Nanobody mutants against a Vibrio owensii DUF3316 domain-containing protein

Target, the DUF3316 domain-containing protein: MKNLLLISTVLFSAVSYASPYTWEQRTDRVMGSVTESKQMAYEQGIKMLETYQVKDAEQLSRTFSYMGHSFFVDRKSFTISDARVRVEEHLNKEYQIKYTPVLHIKYKYRYREPGKN

Starting nanobody, numbered sequentially along the chain like the target: QVQLQESGGGLVAAGGSLRLSCAASGNISSIRDTGWYRQAPGKERELVASISRDGRTYYADSVKGRFTISRDNAKNTVYLAMASLKPEDTAVYYCAAVVTILDEDVDSDGDNADYWGQGTQVTVSS

Modelled complex:
């Protein structure tokens, strides 16, 4: 009875550890145009977000600003994990209140360096 | 659109050195990574080295310690310095780029590269 469990553990362990991919998570911060009202800024921010939401994984892989492993990313692994529209209120040089939409997009993807398994 | 022009290939004796250049033109601000592939006769094309806009590098195991990739941002040119060359390094070397904006549908079968140069021959004599 003492040897049967050991044989099963060894076989399962050898099969289960082959996971060649590295997962990355990043955030892109996308600035819109300055607007005259908070409502206009949110409306622009929603349109900006919609341009990301209609993209498939491969299109996202070409849109996001990641670097360093672009030749070996898994283009089909790209997904948006969180997206938020924010509005930044600021004074310009003429002391006028202005509003800028800011899109914060959190995404993840995986990659595998060539020759690594 | 991005155009890539390789130069610097040629014939060199084993143990010698060579420097390849890849000049980029067109929408260069869209380039995120530039790399060098090679293809020897009867072999699949392989990624040899790459460099990102922020300076991160990759090297294939077969060339580590012998090849160095670098970039001159003022000239929009990526270099591959090849030292201690071996007959096994004989191939056509291609510059390739991955971009953030793709203006046209390109064939990317087997690789993520969006744009390719014409290739430059490197021949290492024994």
């Amino acid at each position: 009875m003492k040897n049967l469990l050991l044989i099963s553990t060894v076989l399962f362990s050898a099969v289960s550890y082959a996971s060649p991919y590295t997962w990355e998570q990043r955030t892109d911060r996308v600035m819109g145009s300055v607007t005259e009202s908070k409502q206009m800024a949110y409306e622009q921010g929603i349109k900006m977000l919609e341009t990301y939401q209609v993209k498939d994984a491969e299109q996202l892989s070409r849109t996001f600003s990641y670097m360093g492993h672009s030749f070996f990313v898994d283009r089909k692994s790209f997904t948006i994990s969180d997206a938020r529209v924010r509005v930044e209120e600021h004074l310009n040089k003429e002391y006028q209140i202005k509003y800028t939409p800011v899109l914060h997009i959190k995404y993840k993807y995986r990659y595998r360096e060539p020759g690594k398994n | 659109q991005v155009q890539l022009q390789e130069s610097g290939g040629g014939l060199v004796a084993a143990g010698g050195s060579l420097r390849l250049s890849c000049a980029a033109s067109g929408n260069i601000s869209s380039i995120r990574d530039t790399g060098w592939y090679r293809q020897a006769p009867g072999k699949e094309r392989e990624l040899v080295a790459s460099i990102s806009r922020d300076g991160r590098t990759y090297y294939a195991d077969s060339v580590k310690g012998r090849f160095t990739i670098s970039r001159d941002n003022a000239k929009n040119t990526v270099y591959l310095a090849m030292a201690s060359l071996k007959p096994e390094d004989t191939a056509v070397y291609y510059c390739a780029a991955v971009v953030t904006i793709l203006d046209e549908d390109v064939d990317s079968d087997g690789d993520n590269a969006d744009y390719w140069g014409q290739g430059t021959q490197v021949t290492v004599s024994s």

All structures and binding outcomes here are computed predictions, and none has been measured experimentally.

1. The first mutant changes the binder's serine 52 to histidine and arginine 56 to glutamate, both in CDR2. Ser52 rests against target Met67, while Arg56 contacts target Gly68 near the like-charged target Arg26. For binding, the pair is predicted to be highly detrimental. No reliable pose emerges, so any benefit of reversing the charge may be outweighed by crowding from histidine.

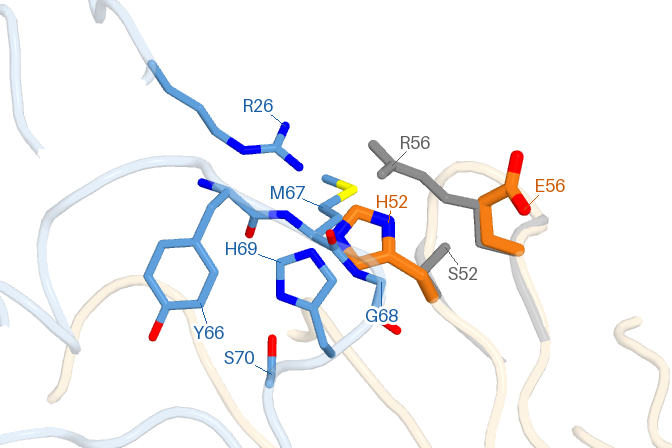
Serine 52 to histidine and arginine 56 to glutamate near target Arg26, Met67 and Gly68, with old side chains gray, new ones orange and target residues blue. Throughout, dashed lines are the polar contacts of just the one model drawn; some don't hold up in repeat predictions, and the text doesn't count them.

2. Arginine 56 changes to serine, and CDR3 threonine 100, which grazes target Arg62, Thr63 and Phe64, to aspartate. These mutations render the binder more potent in the prediction, and both are carried forward. Ser56 only brushes target Gly68, and Asp100 only brushes target Arg62. Binder Arg32 gains contact with target Met67 and binder Val99 a backbone hydrogen bond to target Arg62, although hydrogen bonds to target Tyr66 and Gly68 are lost. Less repulsion from target Arg26 and added negative charge near Arg62 are both plausible causes.

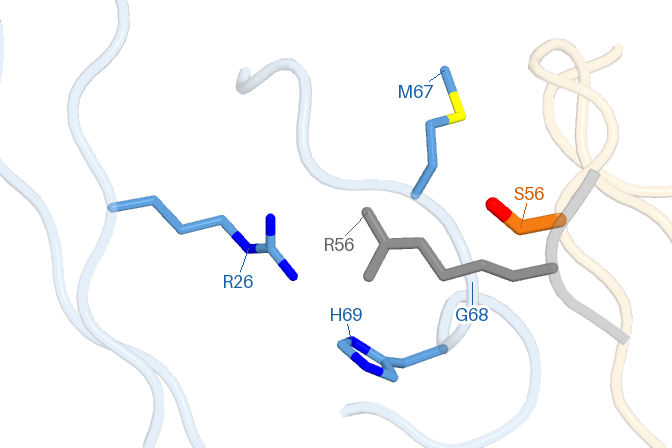
Arginine 56 to serine, with target Arg26, Met67, Gly68 and His69.

3. In CDR3, valine 99 changes to threonine and isoleucine 101 to threonine. Val99 bonds to target Arg62 through its backbone, and Ile101 has no consistent contact. The modelled interaction is preserved at about the level of the best design so far, which is retained. Thr99 keeps the backbone bond and Thr101 merely skims Arg62, suggesting that neither side chain contributes much.

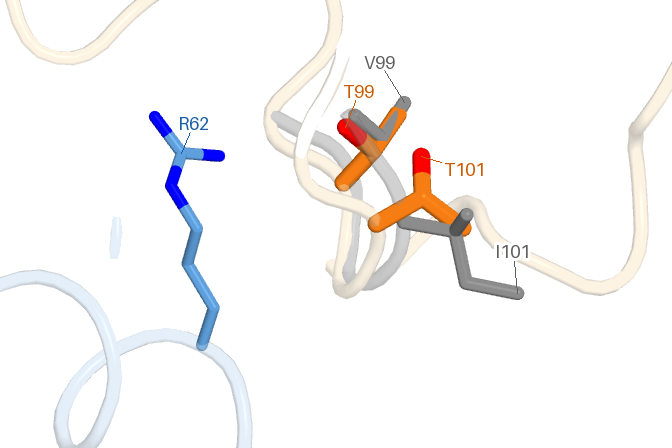
Valine 99 to threonine and isoleucine 101 to threonine, with target Arg62.

4. CDR1 glycine 35, in marginal contact with target Phe71, changes to arginine. CDR3 aspartate 114, which forms salt bridges with target Arg62 and Arg75, changes to tyrosine. The binder is expected to bind much less tightly, and it has no dependable pose. Tyrosine cannot supply the negative charge, and arginine probably crowds Phe71.

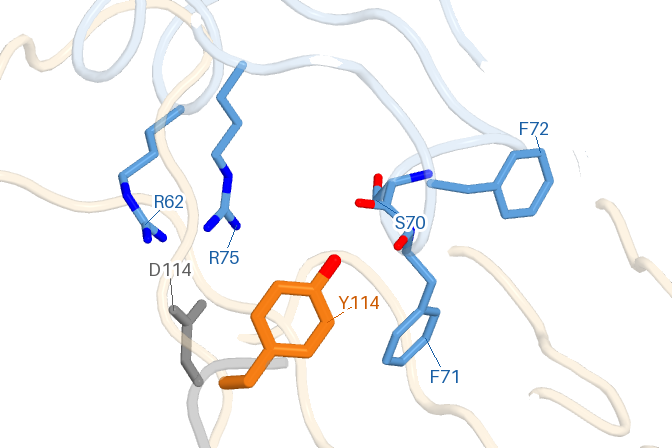
Aspartate 114 to tyrosine, with target Arg62, Phe71 and Arg75.

5. Glycine 35 changes to alanine and CDR3 alanine 113 to serine. Both border target Phe71, with Ala113 packed against it. The mutant is predicted to be strongly affinity-lowering. Its placement is uncertain, but the result suggests that the space around Phe71 is sensitive to even a little added bulk or polarity.

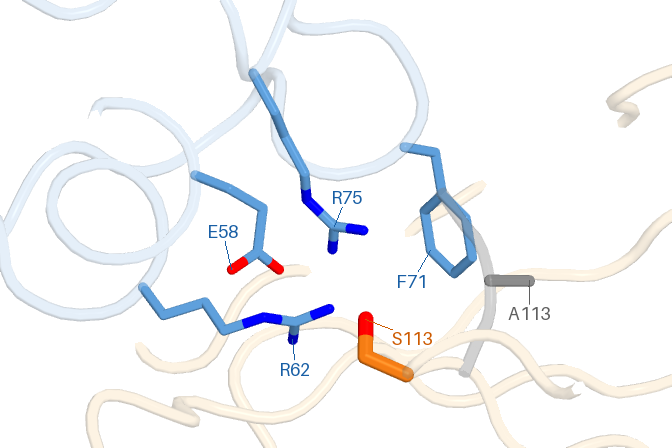
Alanine 113 to serine, with target Arg62, Phe71 and Arg75.

6. CDR1 arginine 32 changes to tyrosine, and the salt-bridging aspartate 114 to serine. Arg32 hydrogen-bonds to the backbone of target Arg62, Phe64 and Tyr66 and lies against Tyr66, Met67 and Ser70. As far as predicted binding goes, the combination is very detrimental, leaving no credible pose. Tyrosine cannot reproduce arginine's spread of hydrogen-bond donors and serine is uncharged, so either loss could be responsible.

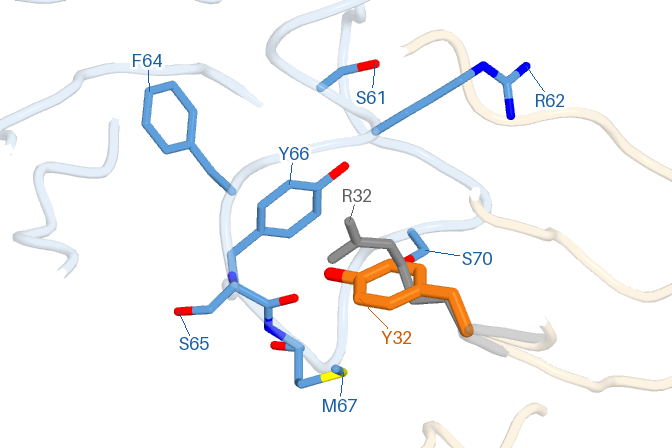
Arginine 32 to tyrosine, with target Arg62, Phe64, Tyr66, Met67 and Ser70.

7. CDR2 aspartate 54, which sits against target Met67, changes to leucine, and aspartate 100, at the fringe of target Arg62, to glutamate. The mutations render the binder far less potent in the prediction, with no settled pose. The contacts do not explain this, since leucine ordinarily suits methionine and glutamate keeps the charge.

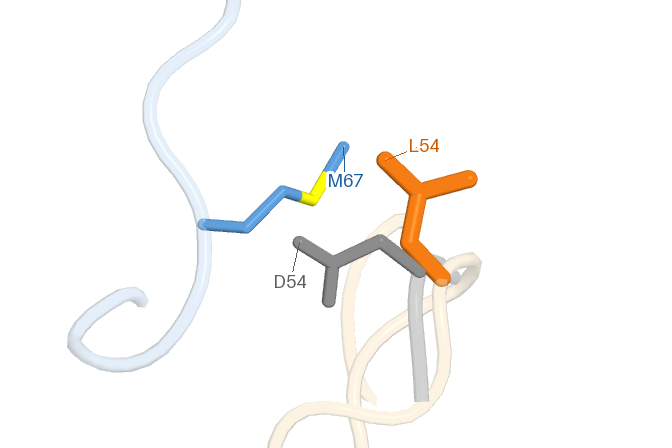
Aspartate 54 to leucine, with target Met67.

8. CDR1 aspartate 33 changes to lysine and CDR2 serine 50 to phenylalanine. Asp33 hydrogen-bonds to target Ser70, and both residues contact target Phe71. The predicted interaction is severely undermined, and the binder cannot be placed with confidence. Lysine replaces a hydrogen-bond acceptor with a long cation, while phenylalanine may compete for the space Phe71 occupies.

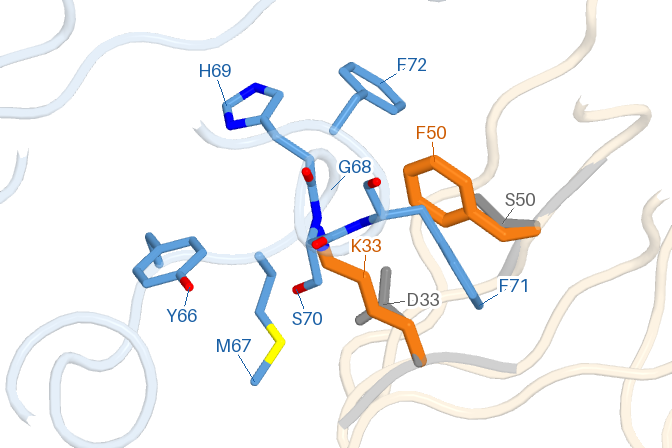
Aspartate 33 to lysine and serine 50 to phenylalanine, with target Ser70, Phe71 and Phe72.

9. Serine 52, beside target Met67, changes to threonine. CDR2 tyrosine 58, which lies against target Phe72, Glu113 and Pro114, changes to valine. This binder is expected to bind far less tightly. Thr52 makes no stable contact, and Val58 reaches only Phe72 and Pro114. Binder Asp33 gains a hydrogen bond to the target Ser70 backbone, but binder Arg32, Leu47 and Ala96 lose packing on target Met67, Pro114 and Phe71, respectively. The branched side chains appear to loosen the wider fit.

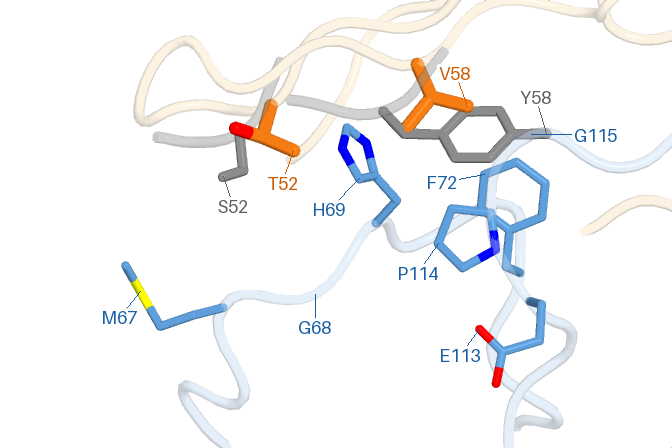
Serine 52 to threonine and tyrosine 58 to valine, with target Met67, Phe72, Glu113 and Pro114.

10. Tyrosine 58 changes to phenylalanine, and CDR3 valine 98, which contacts target Ser70 and Phe71, to leucine. The mutant is computed to be sharply affinity-lowering. Leu98 keeps its neighbors, but Phe58 no longer reaches target Glu113. Binder Arg32, Arg53 and Ala96 lose packing on target Ser70, Met67 and Phe71, respectively. The missing hydroxyl may matter, or the larger leucine may push the target loop away.

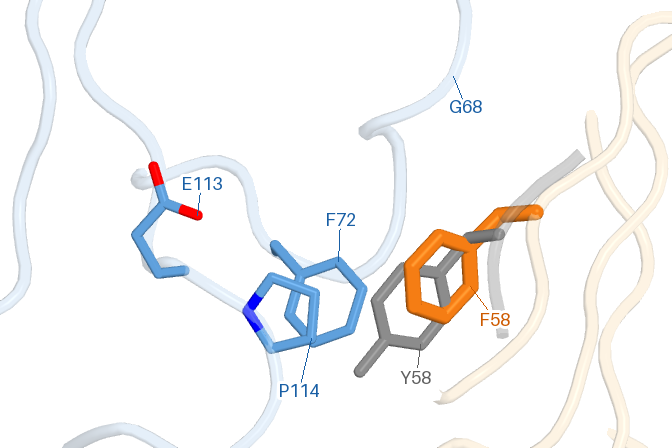
Tyrosine 58 to phenylalanine, with target Phe72, Glu113 and Pro114.

11. Tyrosine 58 changes to alanine and aspartate 114 to glutamate, altering the contacts with target Phe72, Glu113 and Pro114 and with target Arg62 and Arg75. For modelled binding, the pair is strongly detrimental and yields no reliable pose. Alanine removes a broad aromatic surface, and glutamate, although still acidic, may be too long for the salt bridges.

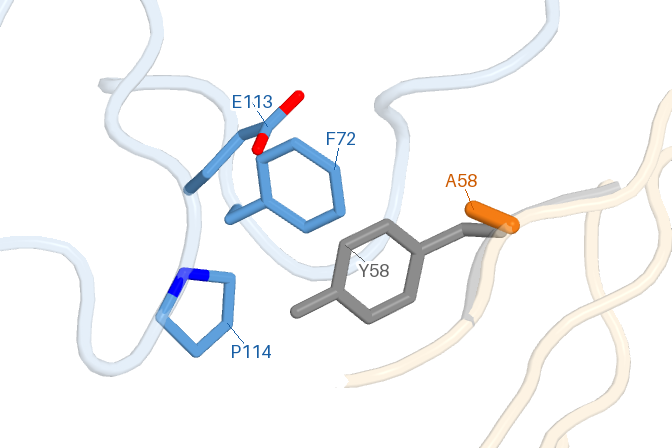
Tyrosine 58 to alanine, with target Phe72, Glu113 and Pro114.

12. Arginine 32, which bonds to the target backbone, changes to tyrosine, and serine 50, next to target Phe71, to tryptophan. The mutations are predicted to render the binder much less potent, with no convincing pose. Lost hydrogen bonds and crowding at Phe71 are both plausible, as in mutants 6 and 8, but neither is isolated.

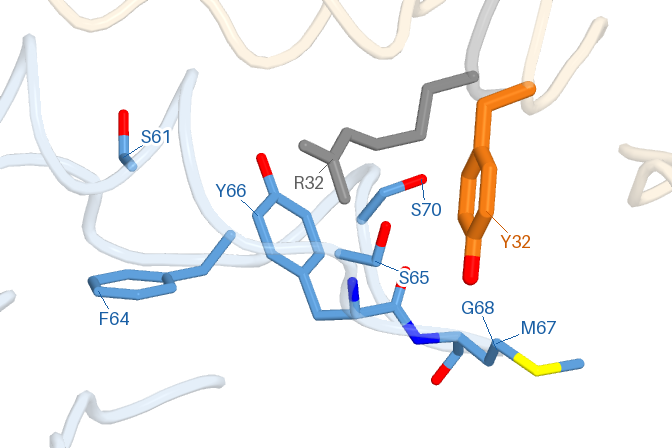
Arginine 32 to tyrosine, with target Phe64, Tyr66, Met67 and Ser70.

13. Valine 98, against target Ser70 and Phe71, changes to threonine, and valine 99, backbone-bonded to target Arg62, also changes to threonine. The predicted interaction is strengthened, and both mutations are carried forward. Thr98 keeps its packing and adds a hydrogen bond to Ser70, while Thr99 keeps the backbone bond. Binder Asp33 trades packing on Ser70 for a bond to its backbone, and binder Asn112 loses its bond to the Phe71 backbone. Because Thr99 was part of the neutral mutant 3, Thr98 is the likelier cause, offering a hydroxyl in a valine-like shape.

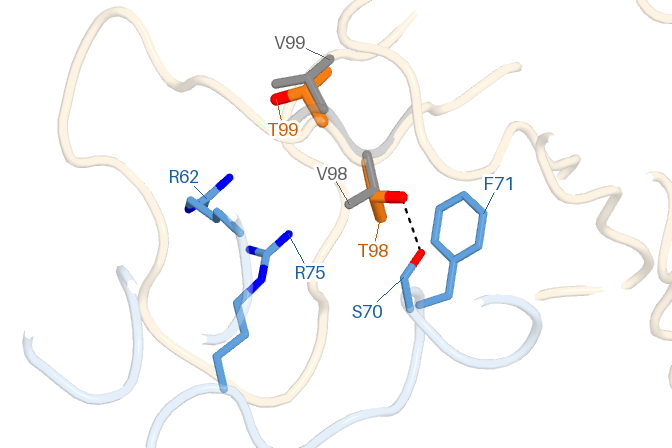
Valine 98 to threonine and valine 99 to threonine, with target Arg62, Ser70 and Phe71.

14. Glycine 35 changes to alanine and serine 56 to aspartate. The old residues lightly touch target Phe71 and Gly68, respectively. The binder is expected to bind less tightly than the best design so far. Ala35 packs against Phe71, and the Asp56 backbone bonds to target His69. However, binder Arg32 loses its bond to the target Tyr66 backbone and its contact with Ser70, and binder Ser52 leaves target Met67. The new contacts may displace the target loop from these partners.

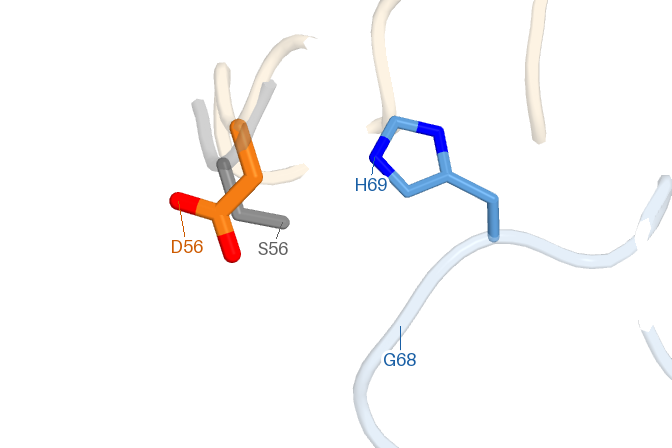
Serine 56 to aspartate, with target Gly68 and His69.

15. In CDR3, aspartate 107, which has no steady contact, changes to asparagine, and asparagine 112 to leucine. Asn112 hydrogen-bonds to the backbone of target Ser70 and Val73, contacts Phe71 and Arg75, and bonds to Arg75 through its own backbone. The mutant is predicted to be strongly affinity-lowering. Asn107 remains uninvolved, Leu112 only grazes Phe71 and Arg75, and the pose shifts. Binder Ser50 and Ser56 gain bonds to target His69, but binder Arg32 loses its hold on target Arg62, Phe64 and Ser70. Loss of the Asn112 amide is the probable cause.

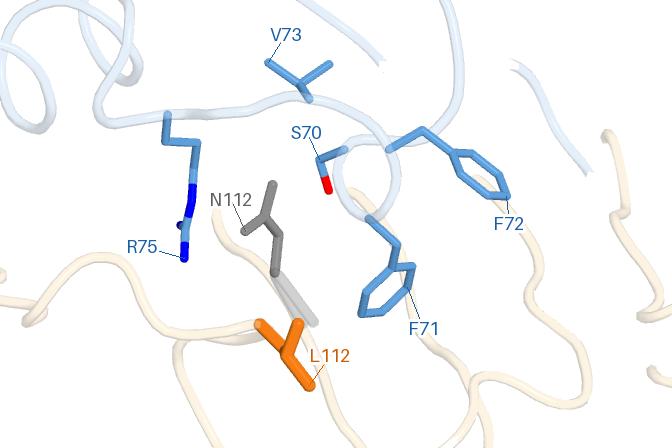
Asparagine 112 to leucine, with target Ser70, Phe71, Val73 and Arg75.

The best design overall is mutant 13, which carries arginine 56 to serine, valine 98 to threonine, valine 99 to threonine and threonine 100 to aspartate. It is predicted to bind far better than the starting nanobody, with a confidently modelled interface.

Final sequence: QVQLQESGGGLVAAGGSLRLSCAASGNISSIRDTGWYRQAPGKERELVASISRDGSTYYADSVKGRFTISRDNAKNTVYLAMASLKPEDTAVYYCAATTDILDEDVDSDGDNADYWGQGTQVTVSS

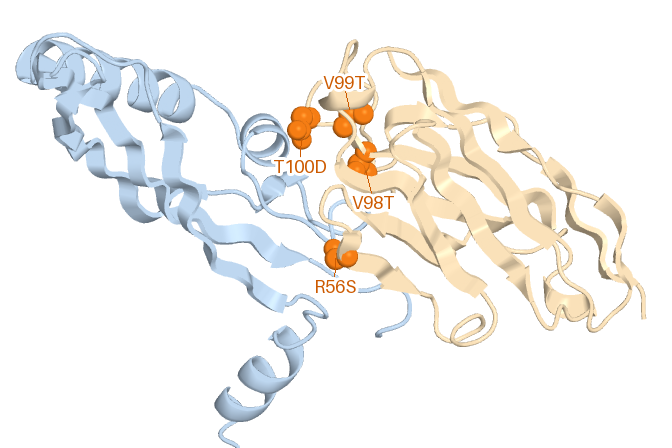
The whole final complex, with the target pale blue, the binder pale orange and side chains that differ from the start as orange spheres.

The predictions favor a binder that fits closely around target Phe71 and hydrogen-bonds to the loop carrying it. Binder Tyr37, Leu47, Ser50, Ala96, Thr98 and Ala113 surround the ring, and small residues are preferred at 35, 50, 98 and 113. The polar contacts call for arginine at 32 and asparagine at 112 to engage the target backbone, aspartate at 33 and threonine at 98 for target Ser70, and aspartate at 114 for target Arg62 and Arg75. Binder Ser52, Arg53 and Asp54 cover target Met67, while Tyr58 covers target Phe72 and Pro114. At the edges, the favored combination is a small, neutral residue at 56 and aspartate at 100.

Since every mutation was tested in a pair, individual preferences remain inferences. The predictions argue against adding bulk around target Phe71, enlarging binder Ser52, trimming Tyr58, or replacing Arg32, Asp33, Asn112 or Asp114.